A binder for this site on a DUF1573 domain-containing protein from Muribaculaceae faced a mixed chemical problem. The strands and loops there placed valine, isoleucine and proline, which offer greasy surfaces, among lysines and polar groups that are costly to take out of water without a partner. The binder was a 63-residue minibinder with three helices. All structures and effects on binding described here were computed, and none was measured.

Target sequence, possibly one domain of the protein: MKRFQVFIAAFAVCAVQTFAAQPLAAPLSPNHNFGNIAEKGGRVSCEFKVVNTGDKPLVFISATAACGCTKPKVPKQPVAPGDTAVVVVSYDPYGRPGEFNKTVTVKTNAKPSKLKLRITGTVIPGK

Starting binder: SYYYDYFGAFYEAFFDAFSLEDLEDLLRRIREEADSDDPEYRRALYRVVMRAYRRRLRRRRAA

Co-folded model of the target and the binder:
Amino acid sequence: MKRFQVFIAAFAVCAVQTFAAQPLAAPLSPNHNFGNIAEKGGRVSCEFKVVNTGDKPLVFISATAACGCTKPKVPKQPVAPGDTAVVVVSYDPYGRPGEFNKTVTVKTNAKPSKLKLRITGTVIPGK
Amino acid sequence: SYYYDYFGAFYEAFFDAFSLEDLEDLLRRIREEADSDDPEYRRALYRVVMRAYRRRLRRRRAA
């Protein structure tokens, strides 16, 4: 009985660690590099996984970018504690040859309220 | 895009986790997004949070 209770306590600690410290296989970097993309290849997109590591619901309020070439899409529902949301960012390379480095500002109810996401890459002219 | 139809009681339950102070801060932050990229979403979000806030105030007064 006592040894079984000790094993339950040790198992509970490990279980809490796996839920609270959820390792995501891909690093959820605030940066995404598209590499080389074709100028006439159409919009490209990427996903930014955002984990709610707090103890209250995470609410996405808005997302902005300085250029119409960059379009963010945020979830339109709250994200429960421990859950992962996806922010999609797309980029239109047409007419924009060369390197790019674009920032998206996502506003939430978190502190700090602003989350900055960045996309980079190189638009290959022609074709 | 009738976000208020999809925010219903499902979202109100999420806001039960917030204090009144948290709800007031959230309402303020939503109002500050006057140039939102999605004004319909902003209005729907505000309405749902405000409804949860008012419901919480009524419960406090009744207690």

In the starting model, Tyr11, Phe14, Phe15 and Ala17 of the binder's first helix, with Phe18 in the following loop, lay across the target's Lys56, Pro57, Val59, Gln77 and Pro78. Leu26, Arg29 and Ile30 of the second helix gathered around target Ile61. From the third helix, Tyr41 hydrogen-bonded to the backbone of target Phe60, and Leu45 met Val59. The binder's Asp22, Glu33 and Asp38 formed salt bridges with target Lys56, Lys107 and Lys76, respectively. Each variant was made from the running best and compared with it, and every swap was in the binder.

## Variant 1: three aromatic positions

Y11H + F18Y + Y41M was predicted to impair binding severely. The model could not place this variant reliably, so its contacts were unknown. His11 offered a smaller, more polar ring to target Gln77 and Pro78, Tyr18 added a hydroxyl near Pro57, and Met41 lacked the hydroxyl that could bond to the Phe60 backbone. Any of these could have contributed, and the starting design remained the running best.

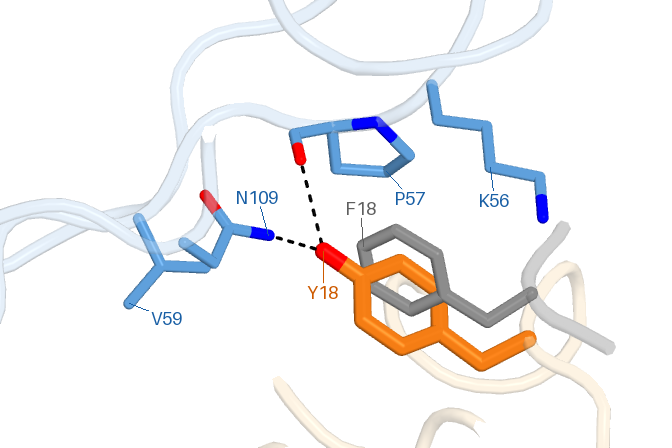
F18Y is shown near Lys56, Pro57, Val59 and Asn109, with the old side chain gray, the new one orange and target residues blue. In every panel, a dashed line is a polar contact in that particular model; the text goes by what most predictions agree on, which may be fewer bonds.

## Variant 2: two alanines

F14A + E33A was computed to be favorable, and it became the running best. In the first helix, Ala14 still reached target Pro57 and Pro78, so a methyl group was enough to keep those contacts. In the loop after the second helix, Ala33 gave up the glutamate's hydrogen bond to target Ser62 and salt bridge to Lys107. Elsewhere, the binder's Phe10 gained a contact with Gln77.

Removing the ring may have let the helix sit more comfortably, and exposed salt bridges often contribute little because water competes for both charges. The two swaps were not tested separately.

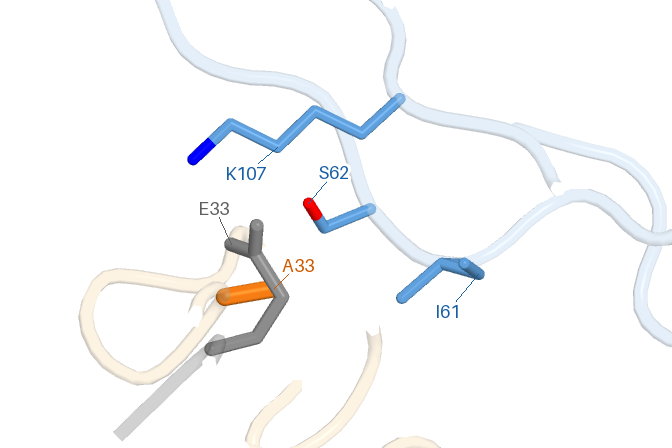
E33A is shown beside target Ile61, Ser62 and Lys107.

## Variant 3: two loop positions

The pair F18Y + D37E was predicted to be harmful and was dropped. Tyr18 made new hydrogen bonds to target Asn109 and the Pro57 backbone, but lost the contact that Phe18 had with Val59. Glu37 kept the aspartate's hydrogen bond to the backbone of target Ala63 without nestling against that residue. A new hydrogen bond largely replaces one to water, so these gains may not have repaid the lost packing.

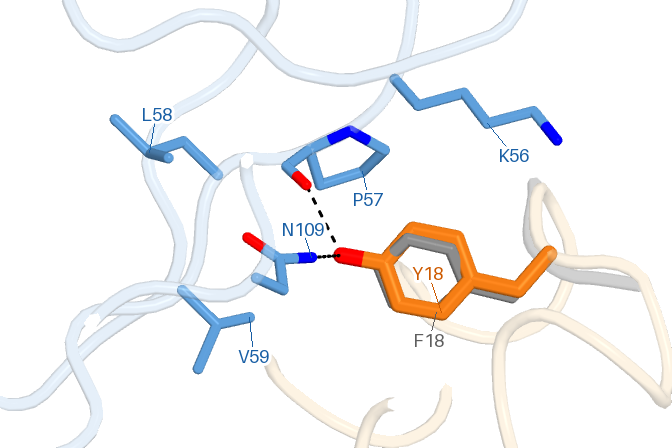
F18Y is shown with target Lys56, Pro57, Leu58, Val59 and Asn109.

## Variant 4: swaps in two helices and a loop

Y3N + F10L + L26D + D38E was computed to be strongly unfavorable. Leu26 had covered target Val59 and Ile61, whereas Asp26 only grazed Asn109. Asn3 lost the tyrosine's contact with target Lys76, Leu10 moved from Gln77 to Pro78, and Glu38 kept the salt bridge to Lys76. The binder also lost its Asp22 bridge to Lys56 and some packing from Ala17 and Phe18.

L26D was the likeliest culprit, since a carboxylate is poorly suited to covering hydrocarbon. The running best was unchanged.

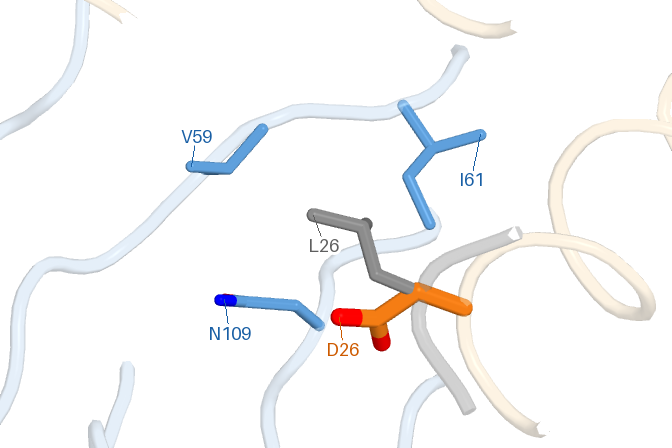
L26D is shown near target Val59, Ile61 and Asn109.

## Variant 5: tyrosines to leucines

A large loss of binding was predicted for Y11L + Y41L, which was set aside. No dependable arrangement of the complex emerged. In the running best, Tyr11 spanned target Val59, Lys76, Gln77 and Pro78, while Tyr41 lay against Ile61 and Lys76 and bonded to the Phe60 backbone. Leucine preserved greasiness but offered neither a flat ring nor a hydroxyl, suggesting that at least one position needed more than hydrophobicity.

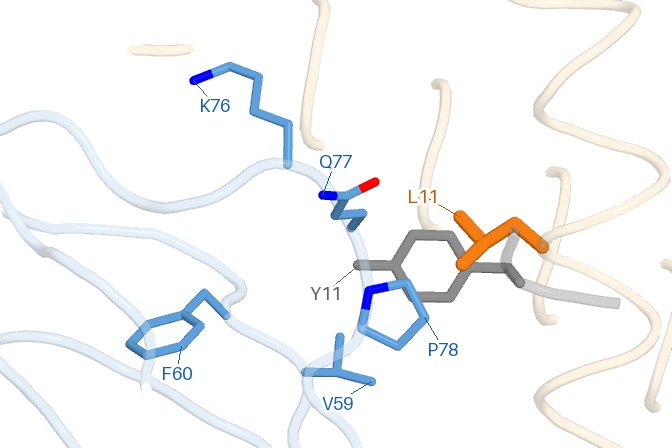
Y11L is shown near target Val59, Lys76, Gln77 and Pro78, with the variant laid onto the earlier design's pose.

## Variant 6: positions 3, 11 and 32

Y3L + Y11H + E32Y was predicted to be very harmful. His11 hydrogen-bonded to target Gln77 but no longer covered Val59, Lys76 or Pro78. Leu3 lost contact with Lys76, and Tyr32 was as marginal beside Lys107 as the glutamate had been. The binder's Phe15 picked up Val59 and Pro78, while Ala14 and Ala17 left Pro57.

This rearrangement suggested that a small polar ring at position 11 could not hold the first helix in place. None of the swaps was kept.

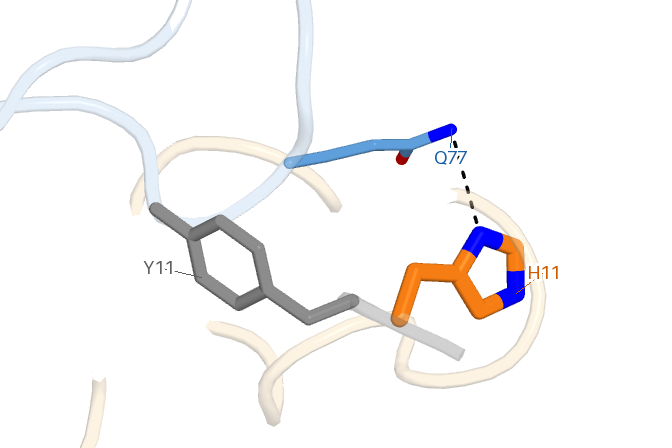
Y11H is shown beside target Gln77, with the old binder laid onto the new pose.

## Variant 7: positions 10, 18, 41 and 45

The combination F10H + F18S + Y41N + L45F was computed to be highly unfavorable and was discarded. Its placement was too uncertain to read contacts from. Ser18 and Asn41 replaced large rings that had covered target Pro57 and Ile61, respectively, and His10 added polarity near Gln77. Phe45 put a larger group where leucine had met Val59 and Ile61. Both lost coverage and crowding were plausible causes.

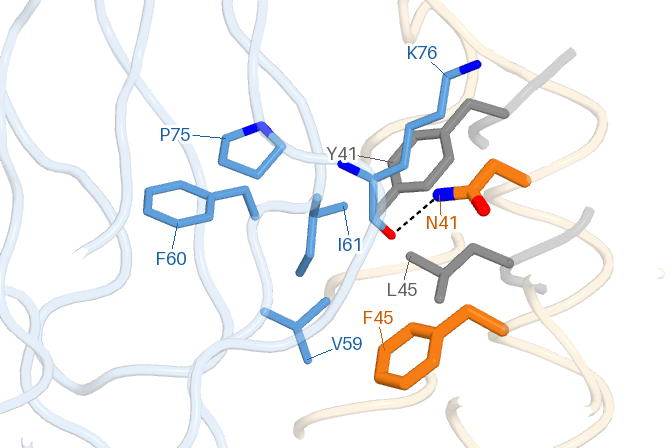
Y41N + L45F is shown with target Val59, Phe60, Ile61, Pro75 and Lys76.

## Variant 8: a charge reversal and two aliphatic swaps

R29E + A33L + L45V was predicted to impair binding greatly, and the running best stood. Arg29 had lain along target Ile61 and Asn109 while donating hydrogen bonds to the backbone of Thr108 and Ala110. Glu29, unable to donate such bonds, paired with Lys107 instead. Leu33 reached target Ser62, and the shorter Val45 kept Ile61 but lost Val59.

The binder shifted as a whole, bringing its first helix against Asn109. A new salt bridge was apparently poor compensation for the original fit.

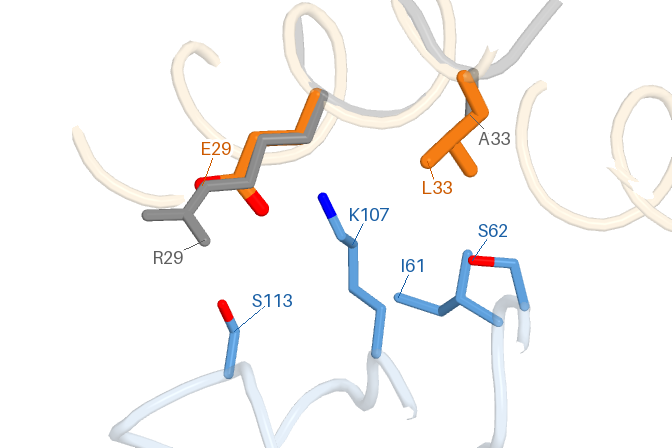
R29E + A33L is shown near target Ile61, Ser62, Lys107 and Ser113, with the old binder laid onto the new pose.

## Variant 9: swaps in all three helices

For A17L + R29Q + Y41M + L45F, the computed effect was strongly unfavorable, and nothing was carried forward. The model found no convincing way to seat the binder. Gln29 had less reach than arginine toward the backbone of target Thr108 and Ala110, and Met41 could not replace the tyrosine's bond to Phe60. Leu17 and Phe45 added bulk near Pro57 and Val59, respectively. The individual effects could not be separated.

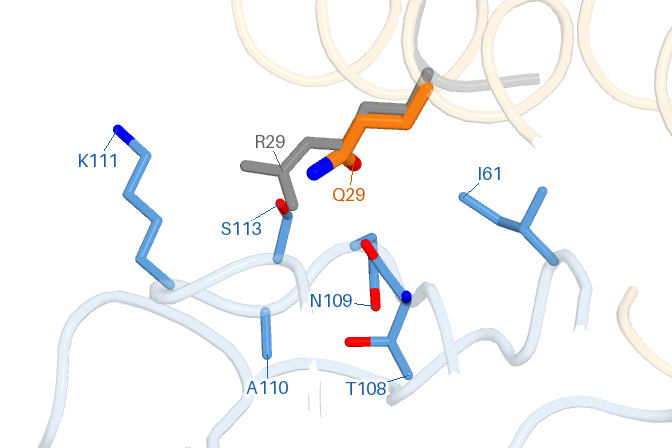
R29Q is shown near target Ile61, Thr108, Asn109 and Ala110, with the variant laid onto the earlier design's pose.

## Variant 10: a glycine and a tyrosine

A17G + D35Y was predicted to be severely harmful and was not retained. The bound position again became uncertain. Ala17 had touched target Pro57, and Asp35, in a loop, had only skimmed Thr64, so the old contacts hardly explained so large an effect. Glycine may have loosened the end of the first helix, or tyrosine may have disturbed the loop.

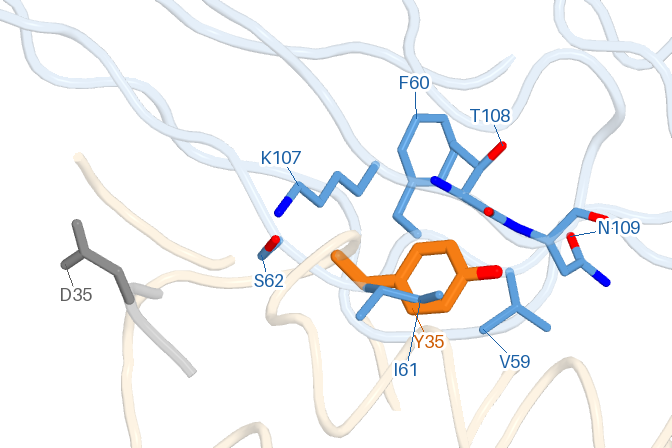
D35Y is shown with target Ile61, Ser62 and Lys107 among the residues drawn, the variant being laid onto the earlier design's pose.

## Variant 11: positions 7, 26, 29 and 41

F7H + L26I + R29H + Y41Q was computed to be very unfavorable, leaving the running best in place. His29 still met target Ile61 and Asn109 but made neither of arginine's backbone hydrogen bonds. Gln41 lost both the bond to Phe60 and the packing against Ile61. Ile26 also left Ile61, and His7 lost Lys76.

Although the binder's Phe15 and Phe18 gained Pro78, its Tyr11 slipped off that residue and Val59. The likely problem was a weaker hold on Ile61 and the nearby backbone.

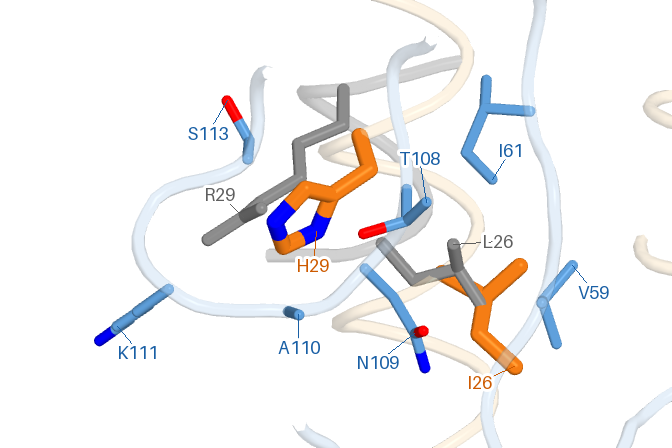
R29H + L26I is shown with target Val59, Ile61, Thr108, Asn109 and Ala110.

## Variant 12: three swaps in the first helix

F10L + Y11F + D16A was predicted to improve binding, and all three swaps entered the running best. Phe11 covered target Val59, Lys76, Gln77 and Pro78 just as tyrosine had, so the hydroxyl was dispensable. Leu10 only brushed Gln77 and Pro78, position 16 stayed clear of the target, and the binder's Tyr3 lost Lys76.

No new contact explained the gain. Phenylalanine may have been cheaper to bury, or alanine, a better helix former than aspartate, may have steadied the helix.

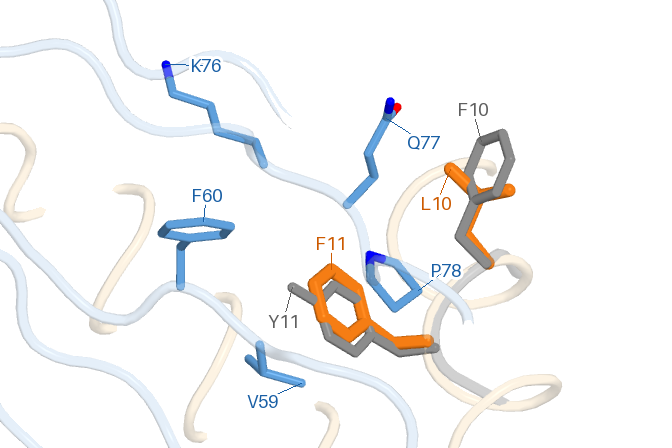
Y11F + F10L is shown with target Val59, Lys76, Gln77 and Pro78.

## Variant 13: positions 11, 37 and 41

With F11Q + D37H + Y41I, binding was predicted to be greatly impaired. Gln11 retained target Lys76 and Gln77 but lost the nonpolar Val59 and Pro78. Ile41 made no lasting contact with the target. His37 held Ala63 through a bond between backbones and reached Lys71 and Pro72.

The binder's Ala14 and Ala17 also came off Pro57. The added loop contacts seemingly could not offset the removal of two aromatic anchors, and the variant was dropped.

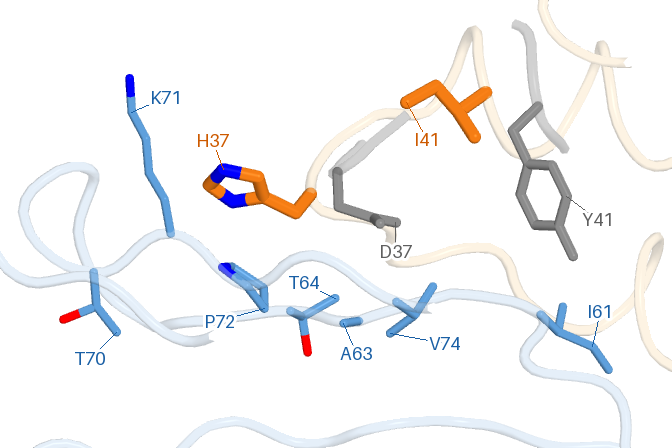
D37H + Y41I is shown with target Ile61, Ala63, Lys71 and Pro72.

## Variant 14: positions 7, 11, 26 and 32

F7R + F11M + L26N + E32Q was computed to be sharply unfavorable and went no further. Met11 kept most of the ring's partners but lost target Lys76. Asn26 abandoned Val59 and Ile61 for Asn109. Arg7 had no stable partner, and Gln32 remained peripheral near Lys107.

As in the variant with Asp26, the binder lost its salt bridge to Lys56 and the contact between Ala17 and Pro57. This repetition suggested that a nonpolar residue at position 26 helped to seat its surroundings, although neither variant isolated it.

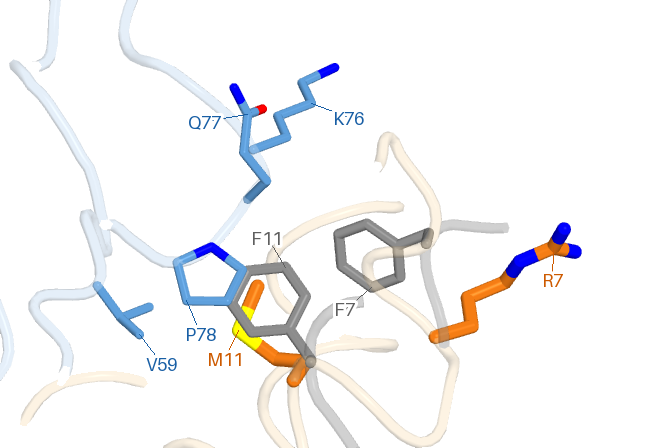
F11M + F7R is shown near target Val59, Lys76, Gln77 and Pro78.

## Variant 15: positions 2, 7, 17 and 22

Y2A + F7L + A17Q + D22E was predicted to be helpful and became the running best. Gln17 stayed against target Pro57 and added a hydrogen bond involving the backbone, with Lys56 as its partner. Glu22 preserved the salt bridge to Lys56. Position 2 was away from the target, and Leu7 made only the glancing contact with Lys76 that phenylalanine had made.

The new bond was a plausible source of the gain, but no swap could be credited alone. The central nonpolar side chains had all been preserved.

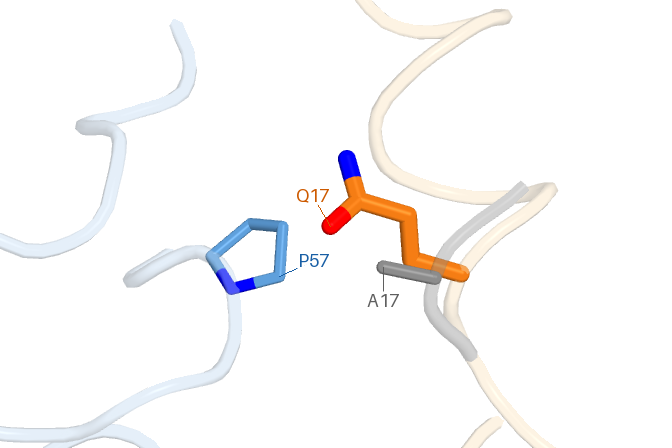
A17Q is shown beside target Pro57.

## Variant 16: positions 18, 32, 33 and 38

The set F18W + E32N + A33I + D38S was predicted to be highly harmful and was rejected. It gave no trustworthy bound structure. Tryptophan may have been too large where Phe18 fitted against target Lys56, Pro57 and Val59, and Ser38 removed the charge that paired with Lys76. Positions 32 and 33 had scarcely met the target, though isoleucine could have crowded the area near Ser62.

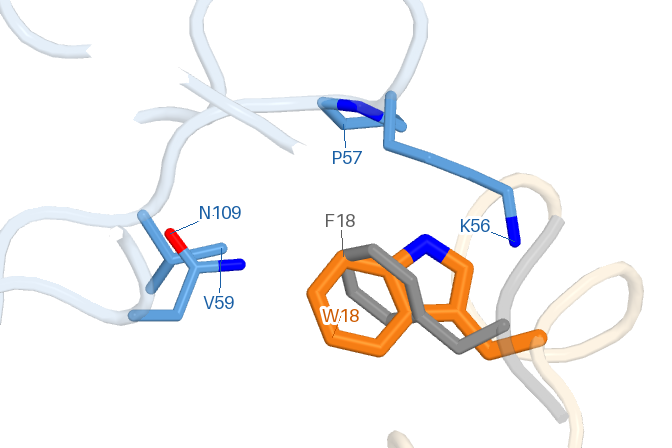
F18W is shown near target Lys56, Pro57, Val59 and Asn109, with the variant laid onto the earlier design's pose.

## Variant 17: three hydrophobic exchanges

F18M + I30F + L45I was computed to be strongly unfavorable and was not adopted. The model could not settle on a placement. All three original residues had touched target Val59, Ile61 or both, and all three replacements were still hydrophobic. Shape was therefore a likely issue: Met18 traded a ring for a flexible chain, Phe30 added volume, and Ile45 moved the branch point toward the backbone.

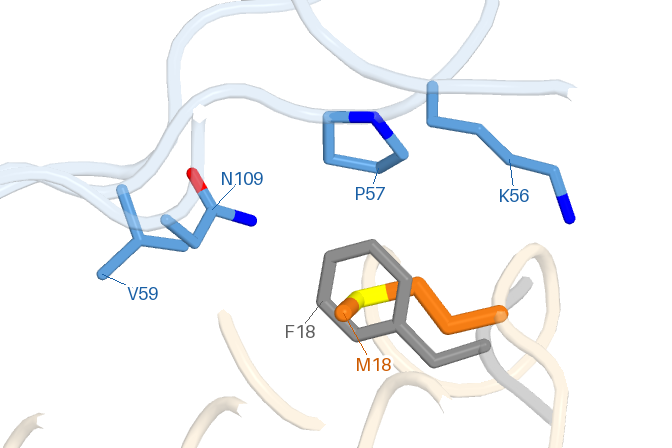
F18M is shown near target Lys56, Pro57, Val59 and Asn109.

## The resulting design

The best design overall was variant 15, which carried Y2A + F7L + F10L + Y11F + F14A + D16A + A17Q + D22E + E33A. It was predicted to bind far better than the starting design, with a confidently modelled interface.

Final binder: SAYYDYLGALFEAAFAQFSLEELEDLLRRIREAADSDDPEYRRALYRVVMRAYRRRLRRRRAA

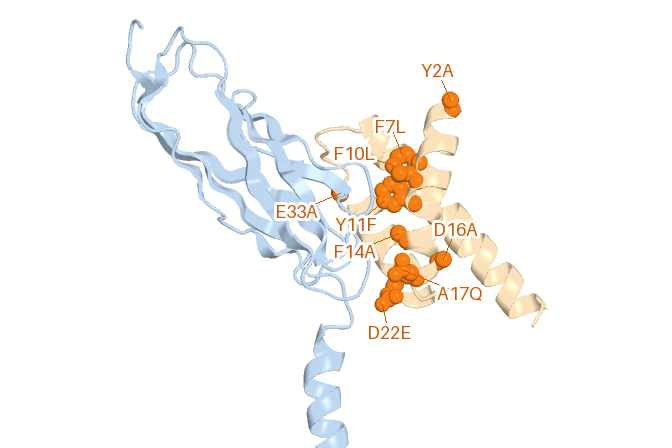
The whole final complex is shown with the target pale blue, the binder pale orange and the side chains that differ from the start as orange spheres.

## What this target wants from a binder

The predictions favored close, nonpolar coverage of target Pro57, Val59, Ile61 and Pro78. On the binder, this meant a six-membered aromatic ring at position 11, Phe18, and the aliphatic Leu26, Ile30 and Leu45, with alanine sufficient at position 14. They also favored keeping Tyr41 and Arg29, which each combined packing against Ile61 with hydrogen bonding to the target's backbone. Every variant that replaced either was predicted to be much worse, though other swaps always came along.

Around that center, the favored design paired acidic binder residues at positions 22 and 38 with target Lys56 and Lys76, set Gln17 beside Pro57, and held Ala63 with Asp37. The salt bridge to Lys107 was expendable, and binder positions 2, 7, 10, 16 and 33 accepted smaller side chains.

The predictions argued against polar residues at binder positions 11 and 26, against reshaping the side chains around target Val59 and Ile61, and against trading established packing for an extra hydrogen bond or salt bridge.